# Mutants of a minibinder against RimP

The target is ribosome maturation factor RimP from Calditrichota.

Target sequence: MSLREKIVPLVEKACKRQGVILVDVEVKGDLKRPVYMVYADTEDGITLDQCVQLSRELQDEIDINEEFPVQYRIDVSSPGLDRPLVKDFQFRKNIGRNLKVKYKADELTETVSGKLVRFDDNELELADKKKRMIINRQDIIEAKIKLQW

Starting binder sequence: GIARVETEYGDLVVVLAVDEDGRLAAYTAQDEDENELELSINAAANAVQVFDPDGELDEVEVPIDQILAQ

Predicted starting complex, target first:
């Protein structure tokens, strides 16, 4: 089993106990000093305190388990600002936000930007000024919040 | 808070803001060329780790107190 496969059950358990939604887990760095990157969020927006508590619980679980390296780092991130939206709650909480969507159009890959106005099981609808665009969810390759500041 | 952090890779702009309920309201980082960087919470160090998703820059650790004090 890979280190990621070993850590995922612990991360899932910690997320359930903390009341946060696990979006993804990545393992970075070398095998002697891994960085466990945990992407987590909630419907109302993950708090800084929730990130801290999730990290502490994971530390406790890892420290008592001889299967894991003794040196490691845990990072927690909210995926909506810098990672693709994947789960339904991520789209729901970001209705009204500007997205950048990469999708398949026939045999081509296209990218559009617009405000997320609606989604359901089949479709995602974006608005850009007076234009509306509907994209089938099965055609979506990647959707991200369009960063602005 | 917004922090401008001097590094061996140039100046970084790190944004970490929480709202009145403690939710992460703004969460991003950029280098001098306005390329997007990723960031993550390293609770053990009470810090934010700033890194390049494409792997061109070494990771930078920024104390959370430094960002929120801005």
């Amino acid at each position: 089993m890979s280190l990621r496969e070993k850590i995922v059950p612990l991360v899932e358990k910690a997320c359930k106990r903390q009341g946060v939604i696990l979006v993804d887990v990545e393992v970075k760095g070398d095998l002697k000093r891994p960085v466990y990157m945990v992407y987590a969020d909630t419907e109302d927006g993950i708090t800084l305190d929730q990130c801290v508590q999730l990290s502490r619980e994971l530390q406790d679980e890892i420290d008592i388990n001889e299967e894991f390296p003794v040196q490691y780092r845990i990072d927690v991130s909210s995926p909506g600002l810098d990672r693709p939206l994947v789960k339904d709650f991520q789209f729901r909480k970001n209705i009204g936000r500007n997205l950048k969507v990469k999708y398949k159009a026939d045999e081509l890959t296209e990218t559009v930007s617009g405000k997320l106005v609606r989604f359901d099981d089949n479709e995602l609808e974006l608005a850009d000024k007076k234009k509306r665009m509907i994209i089938n969810r099965q055609d979506i390759i990647e959707a991200k919040i369009k960063l602005q500041w | 808070g917004i922090a401008r952090v001097e590094t061996e890779y140039g100046d970084l702009v790190v944004v970490l803001a929480v709202d009145e309920d403690g939710r992460l309201a703004a969460y991003t980082a950029q280098d001098e060329d306005e390329n997007e960087l990723e960031l993550s919470i390293n609770a053990a160090a009470n810090a934010v780790q700033v890194f390049d998703p494409d792997g061109e820059l070494d990771e930078v650790e920024v104390p959370i107190d430094q960002i929120l004090a801005q």

All structures and binding outcomes here were computed, and none has been checked by experiment.

1. With Y27I+Q30R+N42D+Q49L, predicted binding suffered badly against the starting design, which remained the incumbent. Binder Y27 had hydrogen-bonded to target S77, N42 and Q49 had rested against target R73, and Q30 had grazed target W149. The mutant could not be placed reliably, so no single mutation could be blamed.

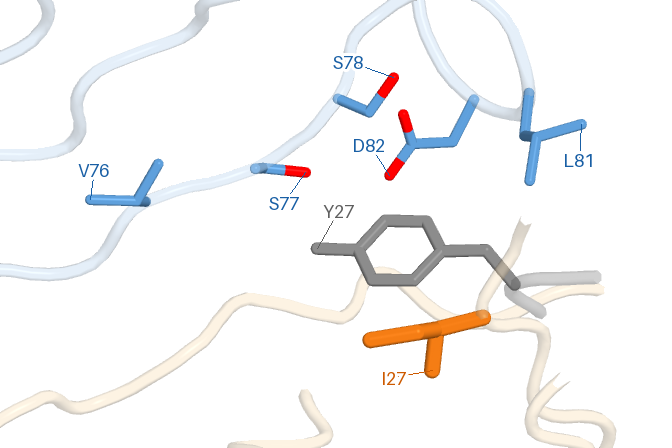
Y27I laid onto the incumbent's pose near target S77 and L81, with the old side chain gray, the new one orange and target residues blue. Each close-up shows one of several predicted models, with close polar atoms joined by dashes; a bond that most other predictions lack is treated as absent in the text.

2. The R23L+I41L+A44S+E59F mutant, set against the incumbent, was a far weaker predicted binder. Binder R23 had hydrogen-bonded to the backbone of target D44, I41 had paired with the backbone of target V76, and E59 had formed a salt bridge with target R73. No dependable complex emerged, but neither leucine at 23 nor phenylalanine at 59 could offer a polar side-chain contact.

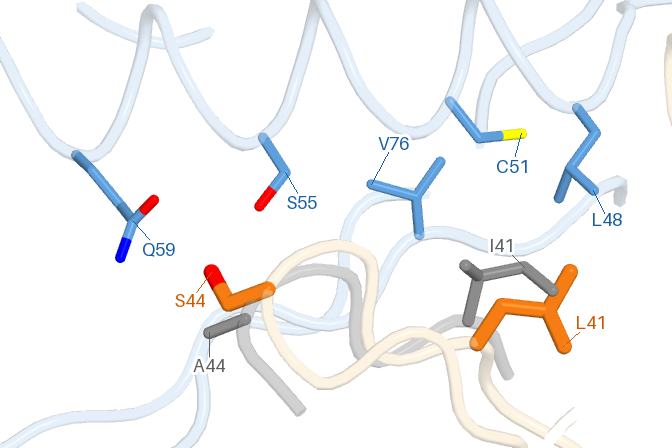
I41L and A44S laid onto the incumbent's pose, near target L48, C51, S55, Q59 and V76.

3. Predicted affinity for L24V+E36Y+I41V+Q49E showed a steep decline from the incumbent. Binder L24 and I41 had made main-chain hydrogen bonds with target I46 and V76. Valine can make those bonds too, so lost side-chain bulk may have mattered, although the mutant's placement was too uncertain to tell.

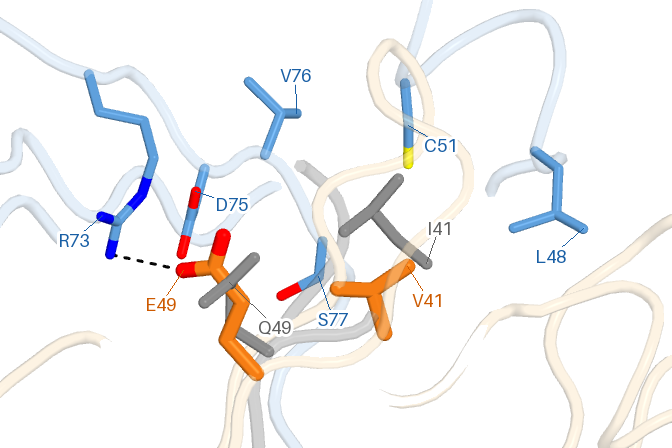
I41V and Q49E with target L48, C51, R73 and V76.

4. With G22D alone, predicted binding suffered. Binder G22 sat in a loop, its backbone hydrogen-bonded to that of target L48, and the mutant had no trustworthy pose. Glycine allows turns that other residues find awkward, so aspartate may have strained the loop in this particular sequence.

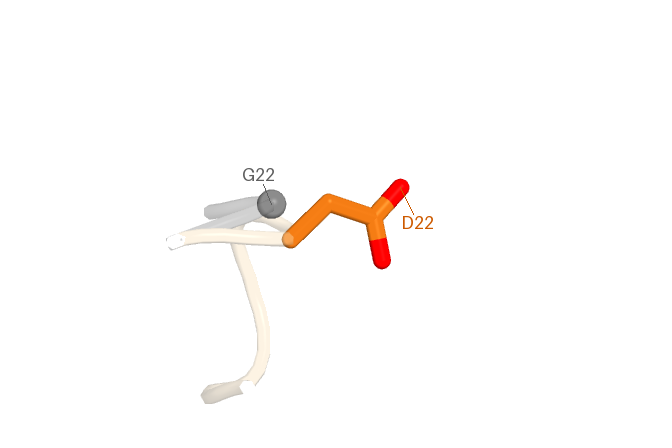
G22D, with no target residue near enough to draw.

5. The G22D+Y27L+L39V+A44L mutant was a far stronger predicted binder and became the incumbent. In the binder, loop residue A44 had lacked a steady contact, whereas L44 lay against S55, R56 and Q59 of the target helix. V39 kept a backbone hydrogen bond to target S77, L27 gave up the tyrosine's bond to that serine, and D22 only brushed target T47 and L48. Binder V18 now met target L48, and R23 moved its hydrogen bond from target D44 to G45. The new helix contact plausibly helped, but the four mutations came together, including one that had been harmful alone.

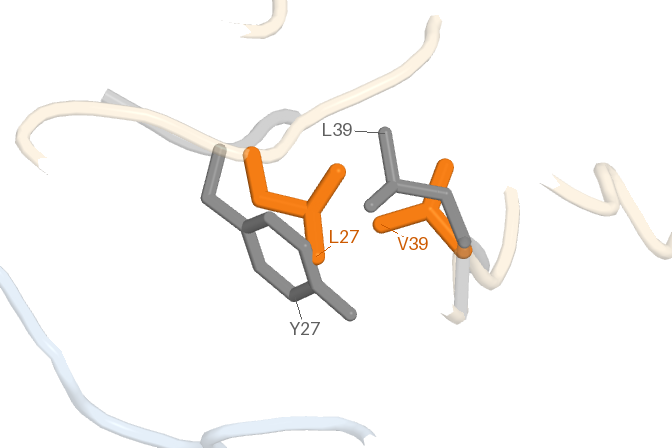
Y27L and L39V, with the old binder laid onto the new pose and no target residue near enough to draw.

6. Predicted affinity for L24G+A25S+N42T+L44E fell far below the incumbent's, and the pose was unresolved. Binder L24 had nestled against target I46 and L48, and L44 against the target helix. Glycine removed one hydrophobic side chain and glutamate put a charge in place of the other; either could have contributed.

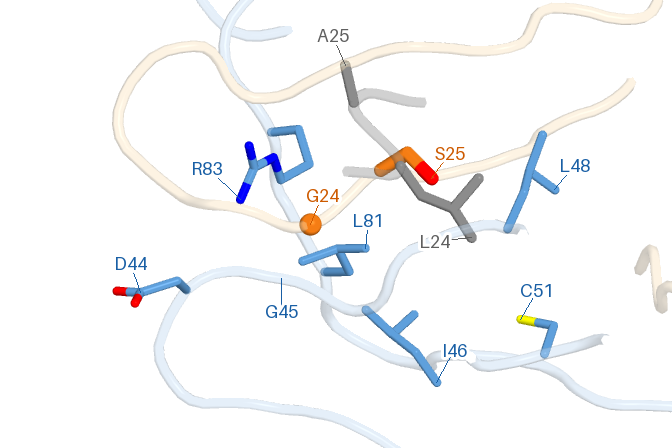
L24G and A25S laid onto the incumbent's pose, near target I46, L48 and L81.

7. With E36I, predicted binding was essentially unaffected, and the incumbent stayed. Neither glutamate nor isoleucine at this binder loop position held a steady contact with the target, which probably explains why so different a side chain was tolerated.

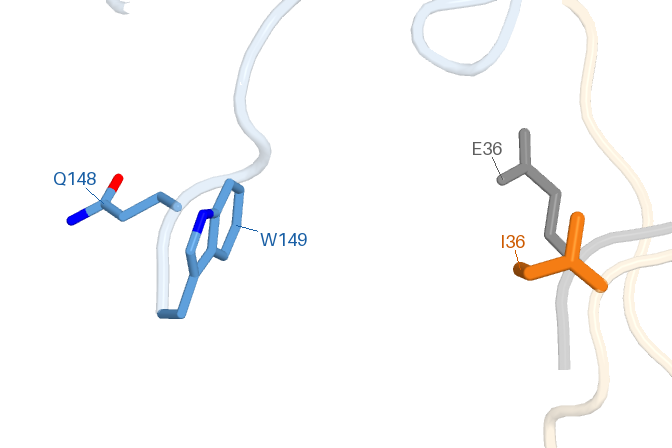
E36I with target Q148 and W149.

8. The L44D mutant was a weaker predicted binder than the incumbent. The aspartate hydrogen-bonded to target Q59 but lost the leucine's packing across target S55, R56 and Q59, and binder A43 lost contact with target C51. Although those three helix residues are polar, the surface they present appeared to suit a larger nonpolar side chain better than a short, charged one that is costly to desolvate.

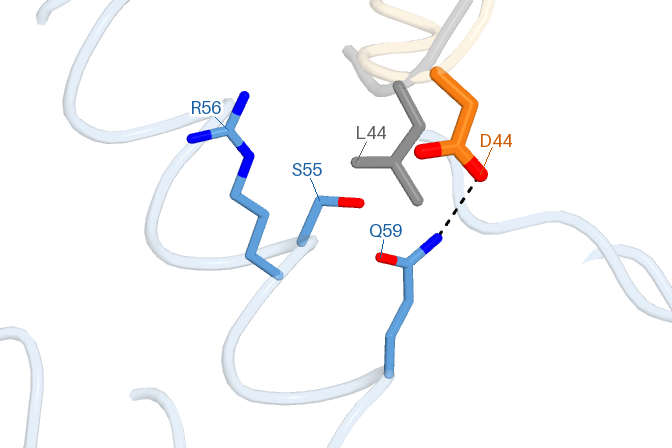
L44D with target S55, R56 and Q59.

9. Predicted affinity for I2W+L24E+Q30W+S40L dropped sharply from the incumbent's, leaving no credible pose. Binder S40 had fitted against target M37 and D75 and hydrogen-bonded to the latter. Leucine has no hydroxyl to offer there, and glutamate at binder position 24 would bring charge beside target I46 and L48. Both are reasonable suspects, while the tryptophans replaced residues without steady contacts.

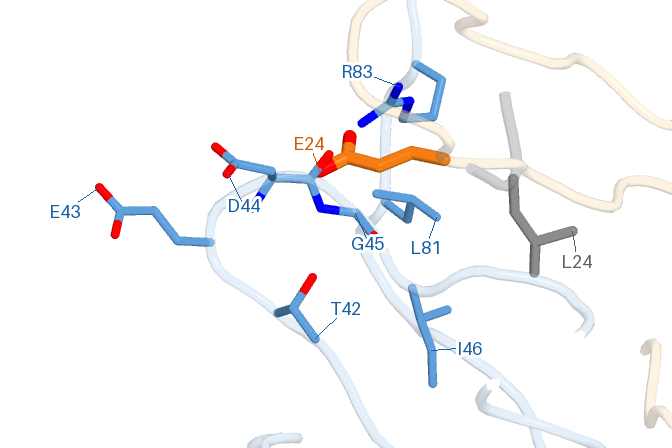
L24E laid onto the incumbent's pose, near target D44, I46, L81 and R83.

10. With D22Y+A26Q+S40K+I41Y, predicted binding suffered heavily. Binder S40 and I41 lay on the strand that ran alongside target D75 and V76. All four replacements were larger, so crowding of that strand pairing is a possible cause, but the modelled complex was too uncertain to confirm it.

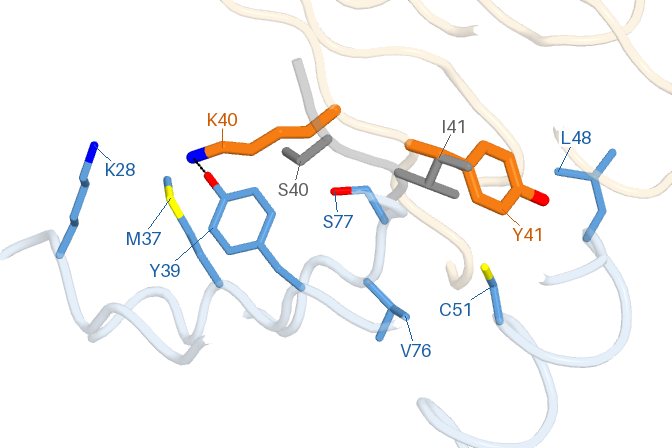
S40K and I41Y with target M37, Y39, L48, C51 and V76.

11. The D21L+R23W+L24M+E38K mutant was a weaker predicted binder than the incumbent. In the binder, M24 preserved the leucine's contacts and L21 stayed marginal. W23 spread along the target loop from D44 to T47 but lacked the arginine's hydrogen bond to the backbone of target G45. The charge reversal at binder position 38 removed a salt bridge with target K28. These polar losses may have outweighed the added packing.

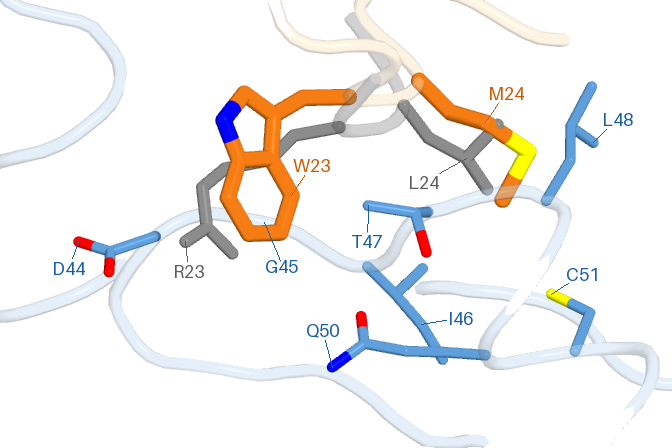
R23W and L24M with target D44, G45, I46, T47 and L48.

12. Predicted affinity for A17E improved on the incumbent's, and the mutation was carried forward. Neither residue at this binder strand position touched the target steadily, so direct contacts do not explain the gain. Elsewhere, binder L24 reached target L81, E38 hydrogen-bonded to target Y39, and F51 settled against target M37, suggesting an indirect adjustment of the fit.

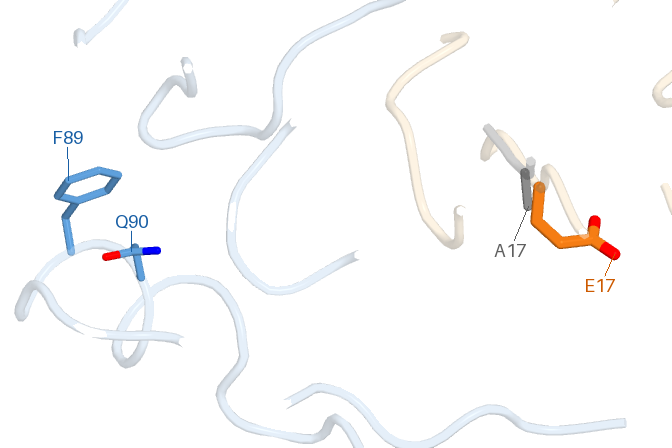
A17E with target F89 and Q90.

13. With A25L+L27V+L44D+Q49M, predicted binding suffered greatly against the new incumbent, and the binder shifted. Its L25 and V27 made backbone hydrogen bonds to target R97 and L81, while M49 stayed against target R73. Binder D44 again traded helix packing for a bond to target Q59, and binder V18, L24 and S40 lost their respective contacts with target L48, L81 and M37. The new interactions apparently did not compensate.

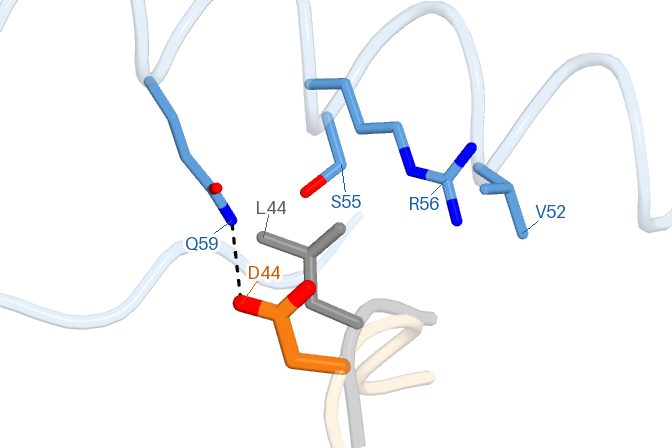
L44D with target V52, S55, R56 and Q59.

14. The V39R mutant was a far weaker predicted binder than the incumbent and could not be positioned with confidence. Binder V39 had by then only skimmed target S77, so lost contacts hardly explain the size of the effect. A long, charged side chain may have disturbed an interface strand that had accommodated both leucine and valine.

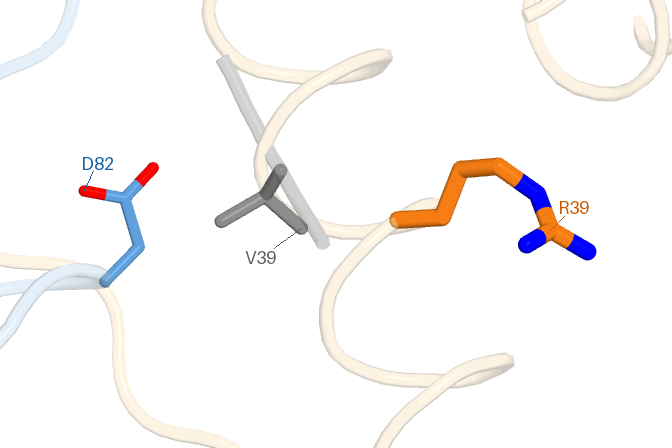
V39R laid onto the incumbent's pose, near target D82.

15. Predicted affinity for V15L+N42Y+E59N+I64A declined steeply from the incumbent's. Binder V15 had leaned on target W149, I64 had grazed target L48, and N42 and E59 had both engaged target R73. Asparagine at 59 could not keep the salt bridge, and tyrosine at 42 might have crowded the arginine, though no reliable pose was available to check.

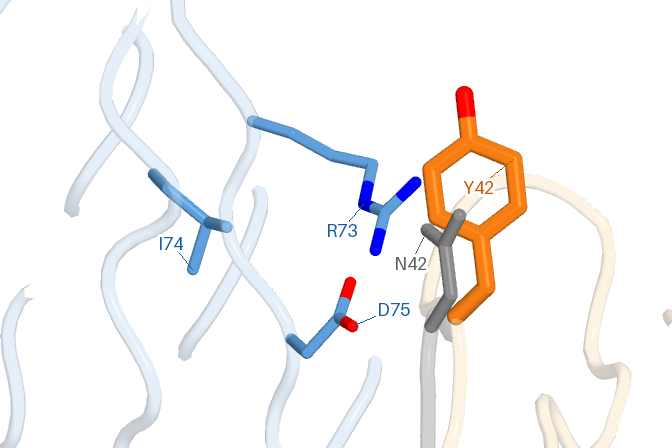
N42Y with target R73, I74 and D75.

16. With L44M, predicted binding suffered relative to the incumbent. The methionine contacted target V52 instead of S55, R56 and Q59. Together with the aspartate result, this suggested that hydrophobicity alone was insufficient and that leucine's branched shape fitted this part of the helix.

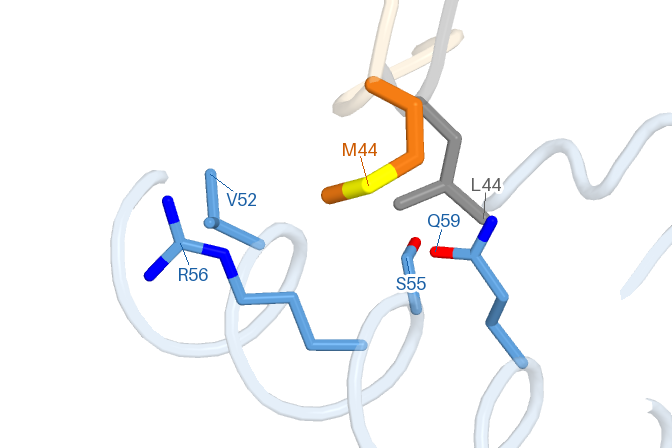
L44M with target V52, S55, R56 and Q59.

17. The I2V+A26S+L44P+I64V mutant was a far weaker predicted binder than the incumbent, with no convincing placement. Binder I2 had rested on target W149, while A26 and I64 made only glancing contacts. Proline at 44 would both shorten the reach toward the target helix and constrain the binder loop, but its effect was not isolated.

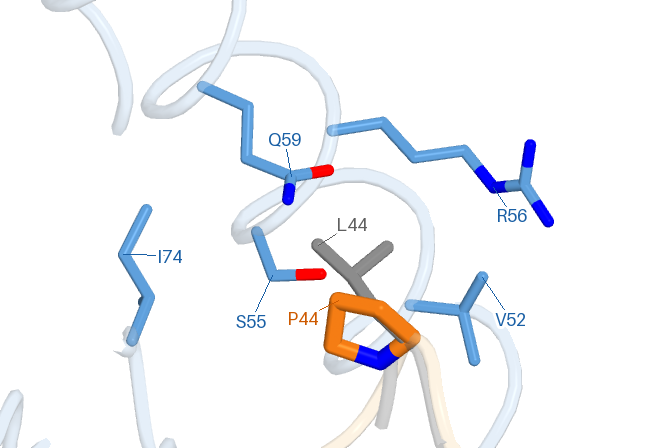
L44P with target V52, S55, R56, Q59 and I74.

18. Predicted affinity for V13F+R23M+A43E+L44I fell far short of the incumbent's. In the binder, V13 had touched target W149, R23 had bonded to target G45, and A43 and L44 had covered the target helix. Glutamate seems ill suited to the alanine's place against target C51 and V52, but with four contacting residues changed and the pose in doubt, the cause remained open.

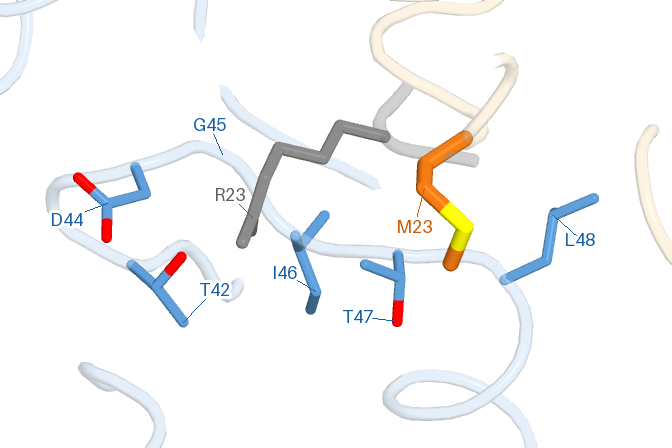
R23M laid onto the incumbent's pose, near target D44, G45 and T47.

The best design was mutant 12, which differed from the start by A17E+G22D+Y27L+L39V+A44L. It was predicted to bind far better than the start, with a confidently modelled interface.

Final binder sequence: GIARVETEYGDLVVVLEVDEDDRLAALTAQDEDENELEVSINALANAVQVFDPDGELDEVEVPIDQILAQ

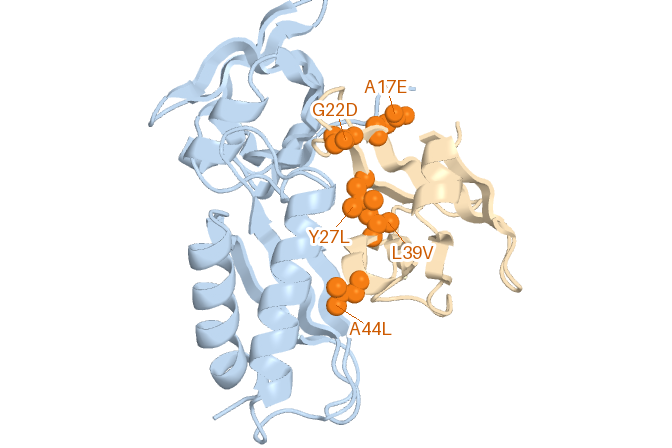
The final complex, with the target pale blue, the binder pale orange and side chains that differ from the start as orange spheres.

The predictions favor a binder anchored by main-chain hydrogen bonds from its positions 22, 24 and 41 to target L48, I46 and V76. Against the target helix they favor leucine at 44, which outranked both aspartate and methionine in single mutants, beside a small A43. Nonpolar binder residues covered the other patches: V18 and L24 at target L48, L24 and L27 at target L81, F51 at target M37, and I2, V13 and V15 at target W149.

The favored design also kept polar partners: binder R23 for the backbone of target G45, E38 for target K28 and Y39, S40 for target D75, and N42, Q49 and E59 around target R73. These were changed only in combination, so their individual worth is uncertain. Glutamate at binder position 17 was favored despite having no steady contact. The predictions argue against arginine at binder position 39 and, more tentatively, against glycine or charge at 24, bulky replacements at 40 to 43, and trading packing for isolated hydrogen bonds.